Student: The starting design is an antibody Fv against a putative bacterial endonuclease.

Target: MKKSNVYLLTNKYNTVIYVGVTTDLVRRIYEHKTGVFRGFSYRYNCTKLVYYEEYSNMDMAIEREKQIKAGNRRRKEYLIRSTNPEWVDLAKEWLFPYV

Starting design: VH: DVQLKQSGSSLVQPSQSLSVTCTVSGFSLTRYAVHWVRQSPGKGLEWLGVIELLGRTRYNAAFISRLSITKDNSKSQVFFKMNSLQARDTAIYYCARLVTVSPDGKWRSYWGQGTSVTVSS VL: DIQVTQTPSSLSASLGGKVTITCKTSQDIEYGMAWYQHKPGKGPRLLIHYADELAPGIPSRFSGSGSGRDYSFSISNLEPEDIATYYCLQDRLPYTFGGGTKLEIK

Predicted complex (target, then binder):
Amino acid sequence: MKKSNVYLLTNKYNTVIYVGVTTDLVRRIYEHKTGVFRGFSYRYNCTKLVYYEEYSNMDMAIEREKQIKAGNRRRKEYLIRSTNPEWVDLAKEWLFPYV
Amino acid sequence: DVQLKQSGSSLVQPSQSLSVTCTVSGFSLTRYAVHWVRQSPGKGLEWLGVIELLGRTRYNAAFISRLSITKDNSKSQVFFKMNSLQARDTAIYYCARLVTVSPDGKWRSYWGQGTSVTVSS
Amino acid sequence: DIQVTQTPSSLSASLGGKVTITCKTSQDIEYGMAWYQHKPGKGPRLLIHYADELAPGIPSRFSGSGSGRDYSFSISNLEPEDIATYYCLQDRLPYTFGGGTKLEIK
């Protein structure tokens, strides 16, 4: 079953948080880390994956993305620290097969 | 199907060590930290420590000199060791995912069944 | 390290009544307070997180509130199943449980 993801990226200093949604998390994180997208996350060097959720369909993931985006920074920090209190890069040891 | 399964009960002589193995299923130790908590008759619930995603540990200051938590991600196992047990350490010891968000965005807590430890006086 | 003071240590109340438990912290924890129910022979059960958000499946007669250093937890319309010990937990590492409140229903 293919999954949809909502994810949070941050920069090296944990000062800017980007919220995104995708149907292919590994490819999307690779694209952020390699600078393929030139939008907000690229401008602020948000390449560290600090949080993600999985959903069975994209509509659910999009609704969750909107909910998280609407929250303040304190709420986003709460999500991150609940599973990742040290804000480590969850993709640090991922293998990025470029296909 | 999140489960945390602990080794069974222990009777421990004073000054000896306690070792408990927590085997997890339904989640990865690279995605969720595992906490250790004990419940004693005199103090209720006490947080003991945590092993985080990359293997770093944080310990309750009162236990830091005698507590060691390690893990093996490939075996889905977390290892708890506490040295120099005394009668006051008699308690039920739990491994747990405390206040955490599940992959579906919902907040849940999961606990092992507990390991009863009696330190003979 | 953050100290947590939970009061009262015990409560006795009537069926259908309401009880309130408080936890005070030594530092601002920015809503990082959770509440657990613990019954003998069972693992602790998460009731509330982020000060006032109910965990899945928890009835609305359980409630939480507070901010900064001062947090409260209430149970309304008390039922026999509510006999338990209740704990607050502050979730800034290193974590700290409150001392617990034993609830009895007379």

How does it sit?

Tutor: Every structure and binding change here is a computational prediction, not an observation. H: and L: mark the binder's heavy and light chains, target residues have no prefix, and numbering is sequential along each chain.

CDR-H1 and CDR-H3 meet the target strand from Tyr51 to Tyr55, while CDR-H2 covers the loop from Asn84 to Val88. H:Trp107 and the light chain lie against the helix bearing Arg74, Arg75, Tyr78 and Arg81. This design is our first reference, the running best on which each variant is built.

Student: H:Arg31 hydrogen-bonds to Tyr52, H:Pro103 pairs backbones with Glu54, and L:Glu53 forms a salt bridge with Arg75. What would you expect from H:Arg31→Phe, H:Pro103→Asn and L:Glu53→Trp?

Tutor: Expect weaker binding, so the reference stays. The phenylalanine rests on Tyr52 and the tryptophan on Arg75 and Tyr78, but the polar bonds you list disappear. Aromatic packing probably fails to repay their loss.

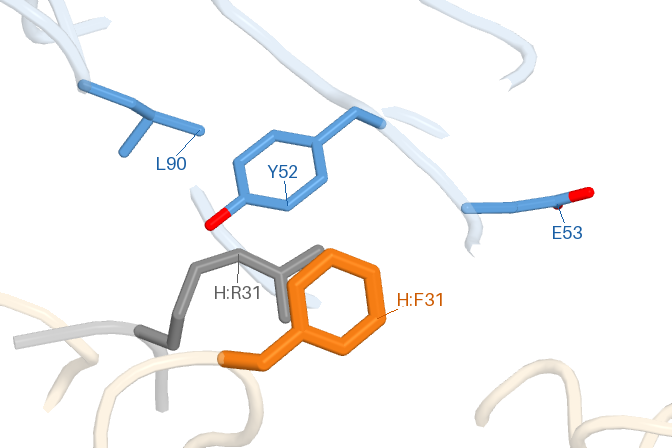
H:Arg31→Phe beside Tyr52, Glu53 and Leu90, with the old side chain gray, the new one orange and target residues blue. Throughout, dashed lines are the polar contacts of just the one model drawn; the description keeps to bonds found in a majority of the models.

Student: H:Leu54 touches Val88, and L:Ile29 grazes Arg81. Do H:Leu54→Gln and L:Ile29→Gln make a better binder?

Tutor: Yes, in the prediction, and this becomes the reference. H:Gln54 still touches Val88, L:Gln29 makes no lasting contact, and the backbone of L:Asp91 gains a hydrogen bond to Arg81. Glutamine may suit a partly exposed edge, but neither substitution can be credited alone.

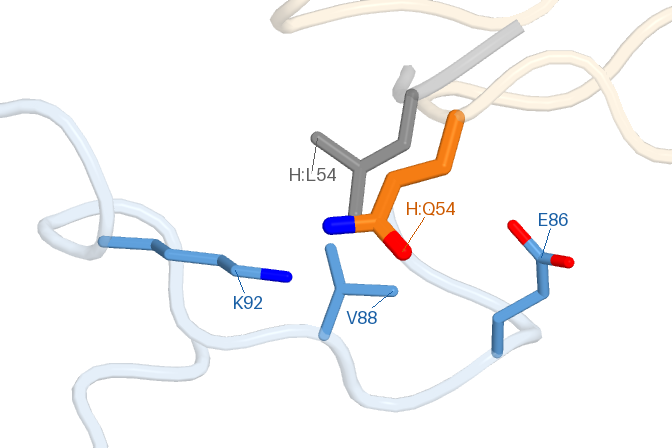
H:Leu54→Gln with target Glu86, Val88 and Lys92.

Student: H:Glu52 lies against Pro85 and the like-charged Glu86, and H:Gln54 against Val88. What happens to affinity with H:Glu52→Gly and H:Gln54→Leu?

Tutor: Predicted affinity falls. Leucine keeps the Val88 contact, but glycine hardly reaches Glu86 and leaves Pro85. Lost packing may outweigh any relief from charge repulsion.

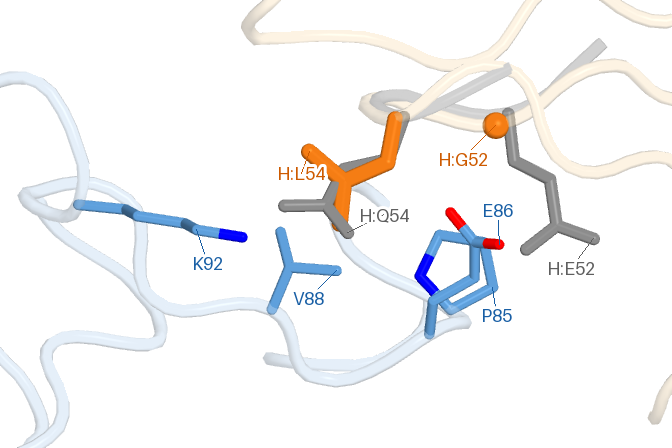
H:Gln54→Leu and H:Glu52→Gly near Pro85, Glu86 and Val88.

Student: H:Tyr32 touches Thr83. L:Tyr50 rests on Arg75 and Tyr78, bonding to the latter through its own backbone. What would you expect from H:Tyr32→His and L:Tyr50→Phe?

Tutor: Expect much weaker binding. No reliable bound arrangement emerges, so contacts cannot explain why such conservative substitutions cost so much.

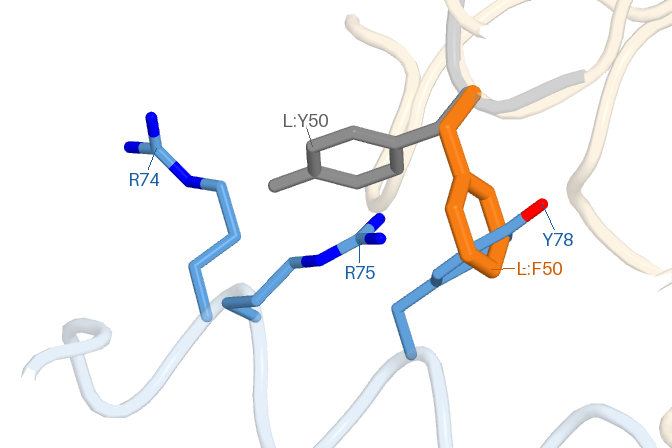
L:Tyr50→Phe laid onto the earlier pose, beside Arg74, Arg75 and Tyr78.

Student: H:Thr100 skims Ser82 and Thr83, L:Tyr50 sits on the helix, and L:Leu93 touches Pro85. Do H:Thr100→Ile, L:Tyr50→Ile and L:Leu93→Phe improve the binder?

Tutor: No, it is predicted to be far worse, and its placement is uncertain. Losing L:Tyr50 again is suggestive, though other substitutions accompany it.

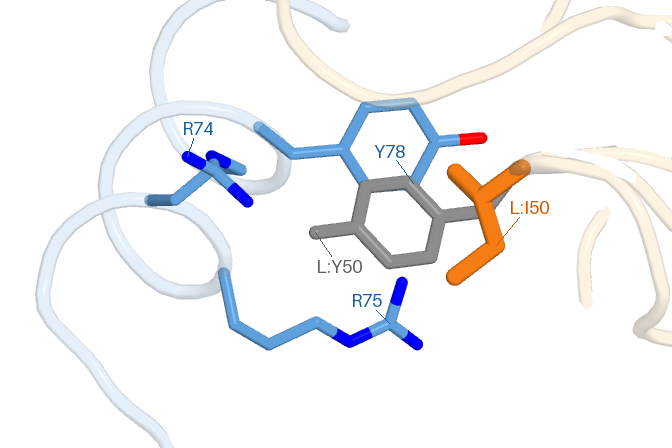
L:Tyr50→Ile overlaid on the earlier pose, with Arg74, Arg75 and Tyr78.

Student: H:Glu52 meets Pro85 and Glu86, while H:Gly105 brushes Glu53, Tyr55 and Arg64. How does affinity respond to H:Glu52→Phe and H:Gly105→Ile?

Tutor: Computed affinity falls sharply, with no dependable structure to inspect. CDR-H3 may need glycine's small size or flexibility, but the phenylalanine could also contribute.

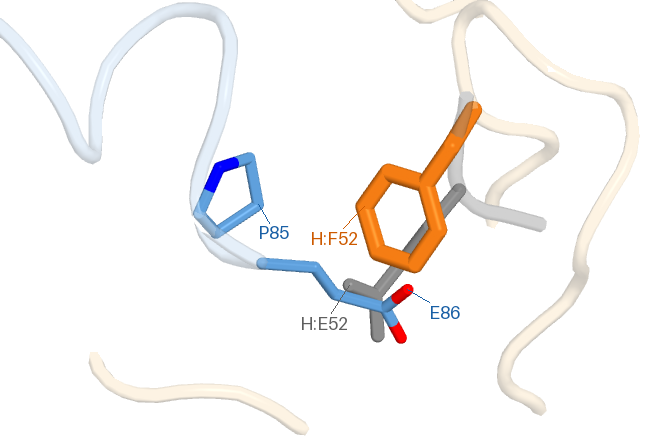
H:Glu52→Phe next to Pro85 and Glu86.

Student: L:Asp91 has a salt bridge and a backbone hydrogen bond to Arg81, and L:Arg92 puts a like charge nearby. What should I expect from L:Asp91→Glu and L:Arg92→Asp?

Tutor: Expect roughly unchanged binding, so neither is kept. L:Glu91 bonds to Tyr78 instead, and L:Asp92 only grazes Arg81. L:Tyr31 gains contacts with Glu77 and Tyr78 while L:Glu30 loses its salt bridge to Arg74, so gains and losses plausibly cancel.

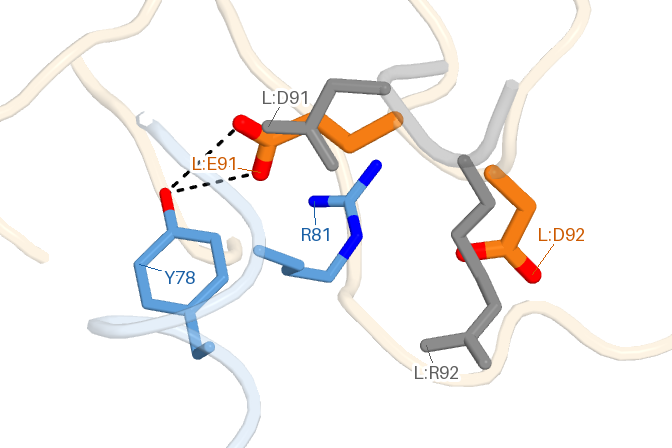
L:Asp91→Glu and L:Arg92→Asp with Tyr78 and Arg81.

Student: In the reference, L:Glu30 pairs with Arg74, L:Tyr50 meets Arg75 and Tyr78, and L:Leu93 meets Pro85. Do L:Glu30→Ala, L:Tyr50→Arg and L:Leu93→Ile make a better binder?

Tutor: No, a far worse one by prediction, with no trustworthy pose. Removing an acid and adding a positive charge probably suits this arginine-rich helix poorly.

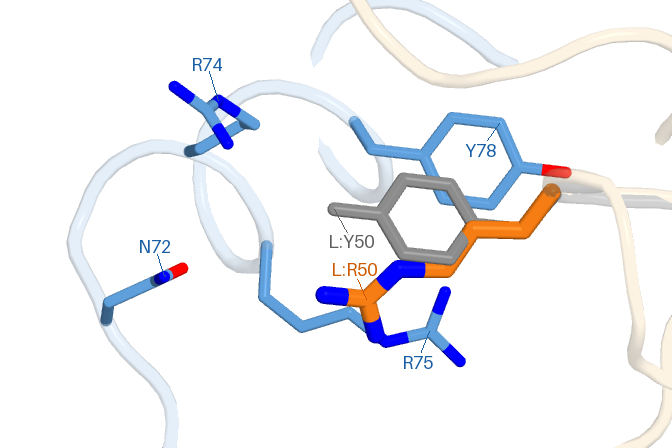
L:Tyr50→Arg placed on the earlier pose, near Asn72, Arg74, Arg75 and Tyr78.

Student: H:Arg31 both bonds to and leans on Tyr52, and H:Glu52 covers Pro85 and Glu86. What happens to affinity with H:Arg31→Lys and H:Glu52→Gln?

Tutor: Modelled affinity drops steeply. Lysine keeps a hydrogen bond to Tyr52 without the packing, and glutamine keeps Glu86 but not Pro85. Arginine's flat guanidinium group may offer a surface that lysine cannot, despite their equal charge.

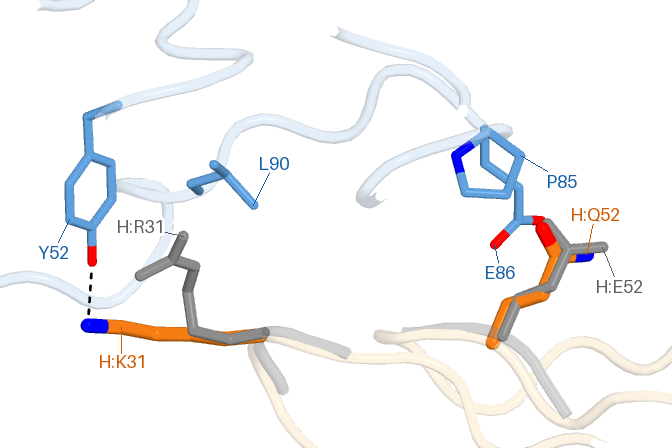
H:Arg31→Lys and H:Glu52→Gln among target Tyr52, Pro85, Glu86 and Leu90.

Student: H:Val101 touches Tyr51, and H:Pro103 pairs backbones with Glu54. What would you expect from H:Val101→Pro and H:Pro103→Gln?

Tutor: Expect stronger binding, and both enter the reference. H:Pro101 reaches Thr83 as well as Tyr51, and H:Gln103 preserves the backbone bond. Together they may settle the loop more snugly between strand and helix.

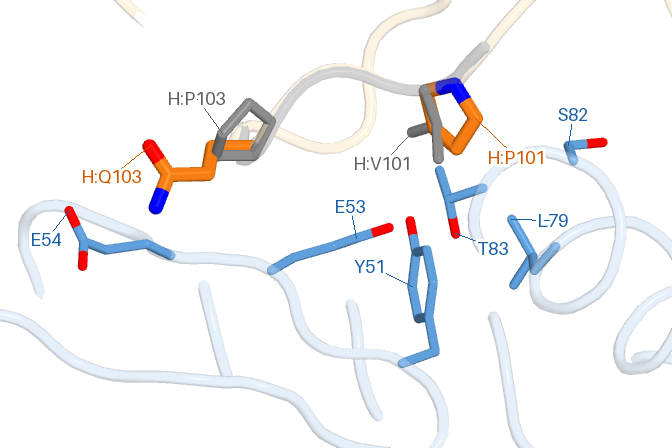
H:Val101→Pro and H:Pro103→Gln beside Tyr51, Glu54, Leu79 and Thr83.

Student: H:Arg31 still holds Tyr52, and H:Gly105 lightly touches the strand and Arg64. Is the binder better with H:Arg31→Gln and H:Gly105→Tyr?

Tutor: No, it is predicted to be much worse. H:Gln31 bonds to Tyr52 but loses the packing. H:Tyr105 lies on Glu53 and Tyr55 and bonds to the Glu54 backbone, yet H:Gln103 and H:Asp104 lose their backbone bonds to the strand. The added bulk may displace the loop.

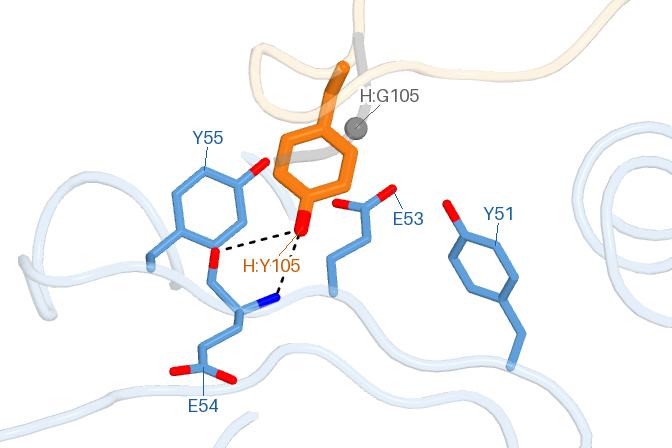
H:Gly105→Tyr with Tyr51, Glu53, Glu54 and Tyr55.

Student: L:Tyr31 rests on Arg74, L:Glu53 pairs with Arg75, and L:Leu93 touches Pro85. What happens to affinity with L:Tyr31→Thr, L:Glu53→Leu and L:Leu93→Phe?

Tutor: Predicted affinity falls a long way. None of the new residues keeps a stable contact, so the likely cost is lost packing together with a lost salt bridge.

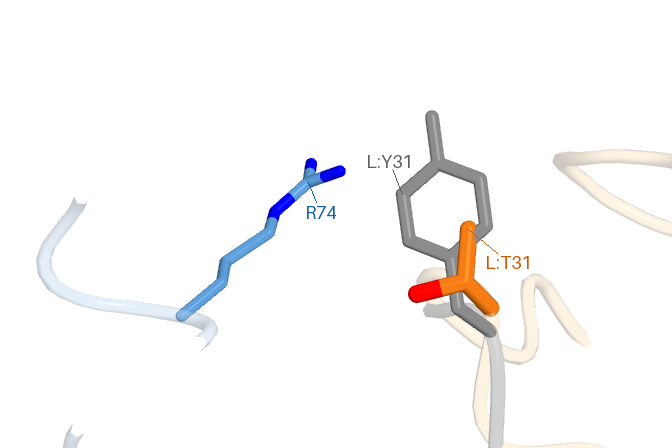
L:Tyr31→Thr beside Arg74.

Student: H:Leu53 touches Asn84, and L:Glu30 pairs with Arg74 close to Glu77. What do you expect of H:Leu53→Arg and L:Glu30→Asp?

Tutor: Expect far weaker binding. Aspartate preserves glutamate's contacts, while arginine moves to Leu90 and the Thr83 backbone. H:Tyr32 loses its packing against Thr83, and H:Glu52 against Pro85. The arginine may disturb its neighbours, though it is not tested alone.

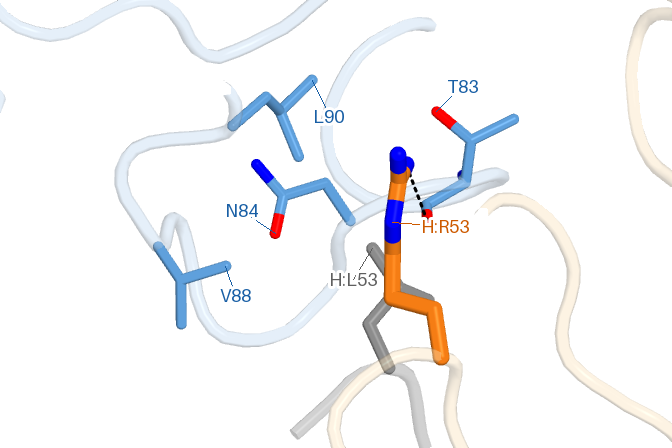
H:Leu53→Arg among Thr83, Asn84, Val88 and Leu90.

Student: L:Tyr50 lies on Arg75 and Tyr78, and L:Asp91 pairs with Arg81. Do L:Tyr50→Arg and L:Asp91→Ser improve matters?

Tutor: No, predicted binding is far worse, and the complex cannot be modelled with confidence. Again a ring is lost and the surface facing the target's arginines becomes more positive, and either could hurt.

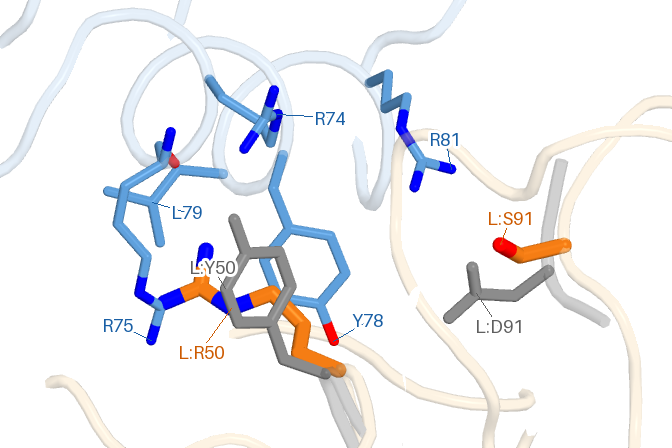
L:Tyr50→Arg and L:Asp91→Ser laid onto the earlier pose, near Arg75, Tyr78 and Arg81.

Student: H:Ala33 has no regular partner, H:Glu52 meets Pro85 and Glu86, and L:Arg92 sits near Arg81. What happens to affinity with H:Ala33→Ile, H:Glu52→Tyr and L:Arg92→Gln?

Tutor: Computed affinity rises, making this the reference. Isoleucine reaches Pro85, tyrosine covers Pro85 and Glu86, and glutamine just brushes Arg81. Fuller packing around the proline and relief of like-charge repulsion probably outweigh the salt bridge that L:Asp91 loses.

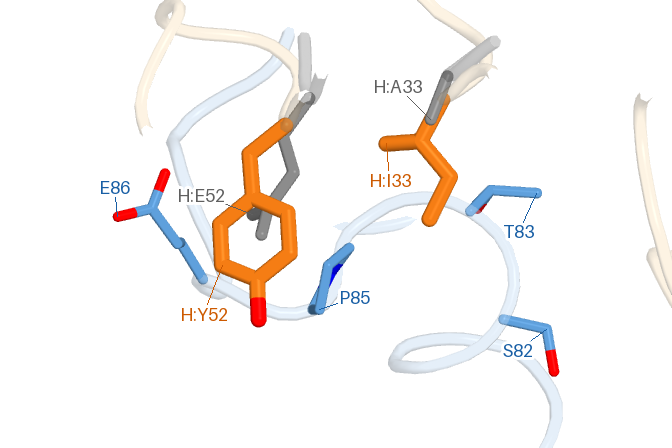
H:Glu52→Tyr and H:Ala33→Ile with Ser82, Thr83, Pro85 and Glu86.

Student: H:Leu53 now touches Asn84 and Val88, and H:Arg56 forms a salt bridge with Glu86. What would you expect from H:Leu53→Arg and H:Arg56→Ile?

Tutor: Expect much weaker binding. H:Arg53 lies against Val88 and Leu90, H:Ile56 finds no steady partner, and L:Tyr50 loses its backbone bond to Tyr78. H:Arg58 takes over pairing with Glu86, but that apparently cannot compensate.

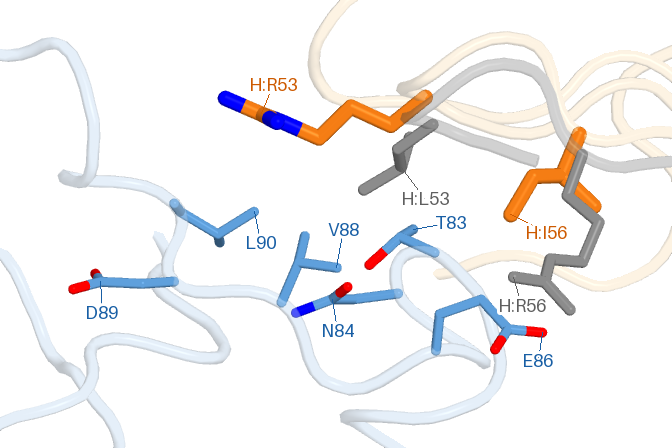
H:Leu53→Arg and H:Arg56→Ile near Asn84, Glu86, Val88 and Leu90.

Student: H:Tyr52 covers Pro85 and Glu86, H:Gln103 bonds to Glu54, and L:Gln92 skims Arg81. Do H:Tyr52→Gly, H:Gln103→Pro and L:Gln92→Arg make a better binder?

Tutor: No, a worse one, as modelled. Proline keeps the backbone bond, but glycine gives up the ring's packing and arginine restores a like charge beside Arg81. CDR-H2 gains backbone bonds to Glu86 while H:Arg56 loses its salt bridge. As before, emptying H:52 seems costly.

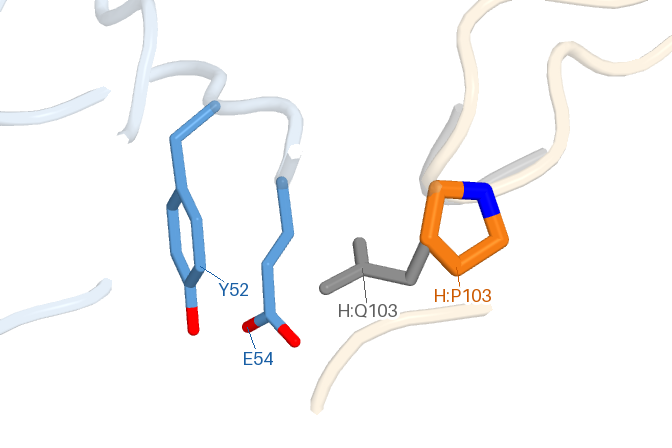
H:Gln103→Pro beside target Tyr52 and Glu54.

Student: H:Pro101 touches Tyr51, Leu79 and Thr83, and H:Gln103 pairs backbones with Glu54. What happens to affinity with H:Pro101→Val and H:Gln103→Gly?

Tutor: Predicted affinity holds about steady, and the reference stays. Valine keeps Tyr51 and Leu79 and adds a bond from its backbone to Ser82. Glycine retains the Glu54 bond, suggesting that the glutamine side chain is dispensable.

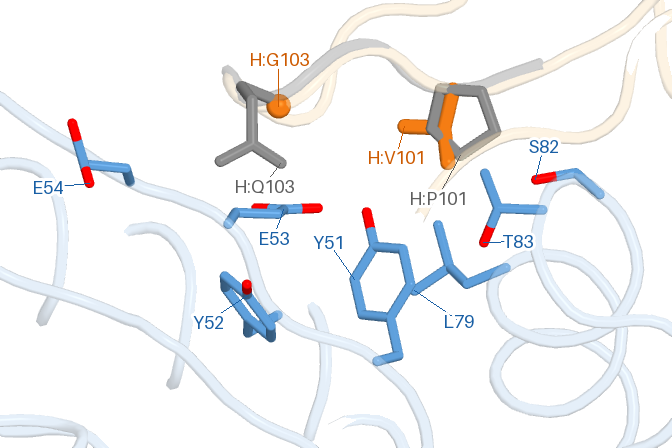
H:Pro101→Val and H:Gln103→Gly with Tyr51, Glu54, Leu79 and Ser82.

Student: Which design is best overall?

Tutor: The one carrying H:Ala33→Ile, H:Glu52→Tyr, H:Leu54→Gln, H:Val101→Pro, H:Pro103→Gln, L:Ile29→Gln and L:Arg92→Gln. It is predicted to bind far better than the start, with a confidently modelled interface.

Its sequence: VH: DVQLKQSGSSLVQPSQSLSVTCTVSGFSLTRYIVHWVRQSPGKGLEWLGVIYLQGRTRYNAAFISRLSITKDNSKSQVFFKMNSLQARDTAIYYCARLVTPSQDGKWRSYWGQGTSVTVSS VL: DIQVTQTPSSLSASLGGKVTITCKTSQDQEYGMAWYQHKPGKGPRLLIHYADELAPGIPSRFSGSGSGRDYSFSISNLEPEDIATYYCLQDQLPYTFGGGTKLEIK

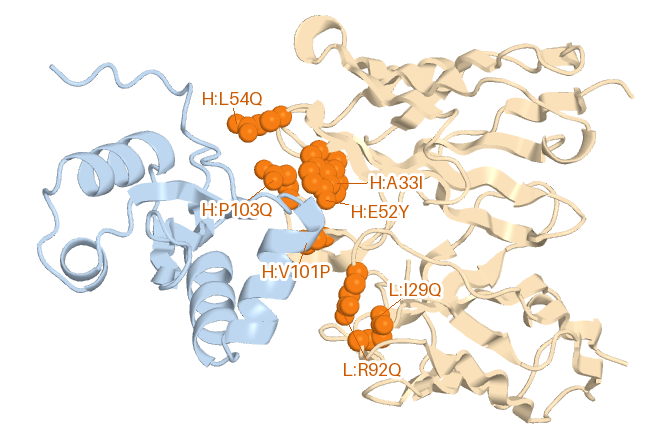
The whole final complex, with the target pale blue, the binder pale orange and side chains that differ from the start as orange spheres.

Student: So what does this target want from a binder?

Tutor: The substitutions come in groups, so single-position lessons are inferences. Along the strand, the predictions favor arginine at H:31 against Tyr52, proline or valine at H:101, and glycine at H:105, with the backbones of H:103 and H:104 bonded to Glu54 and Tyr55.

At the target loop, they favor enclosing Pro85 with H:Ile33, H:Tyr52 and L:Leu93, while H:Leu53 meets Asn84 and Val88 and H:Arg56 pairs with Glu86. On the helix, they favor aromatic packing from L:Tyr31 and L:Tyr50, an acid at L:53 facing Arg75, and a neutral residue at L:92. H:Trp107 and L:His49 also hold Tyr78, though no variant tests them.

The predictions argue against replacing L:Tyr50 or H:Arg31, adding positive charge opposite the helix, putting arginine at H:53, shrinking H:52 to glycine, or adding bulk to CDR-H3 at the expense of its backbone bonds.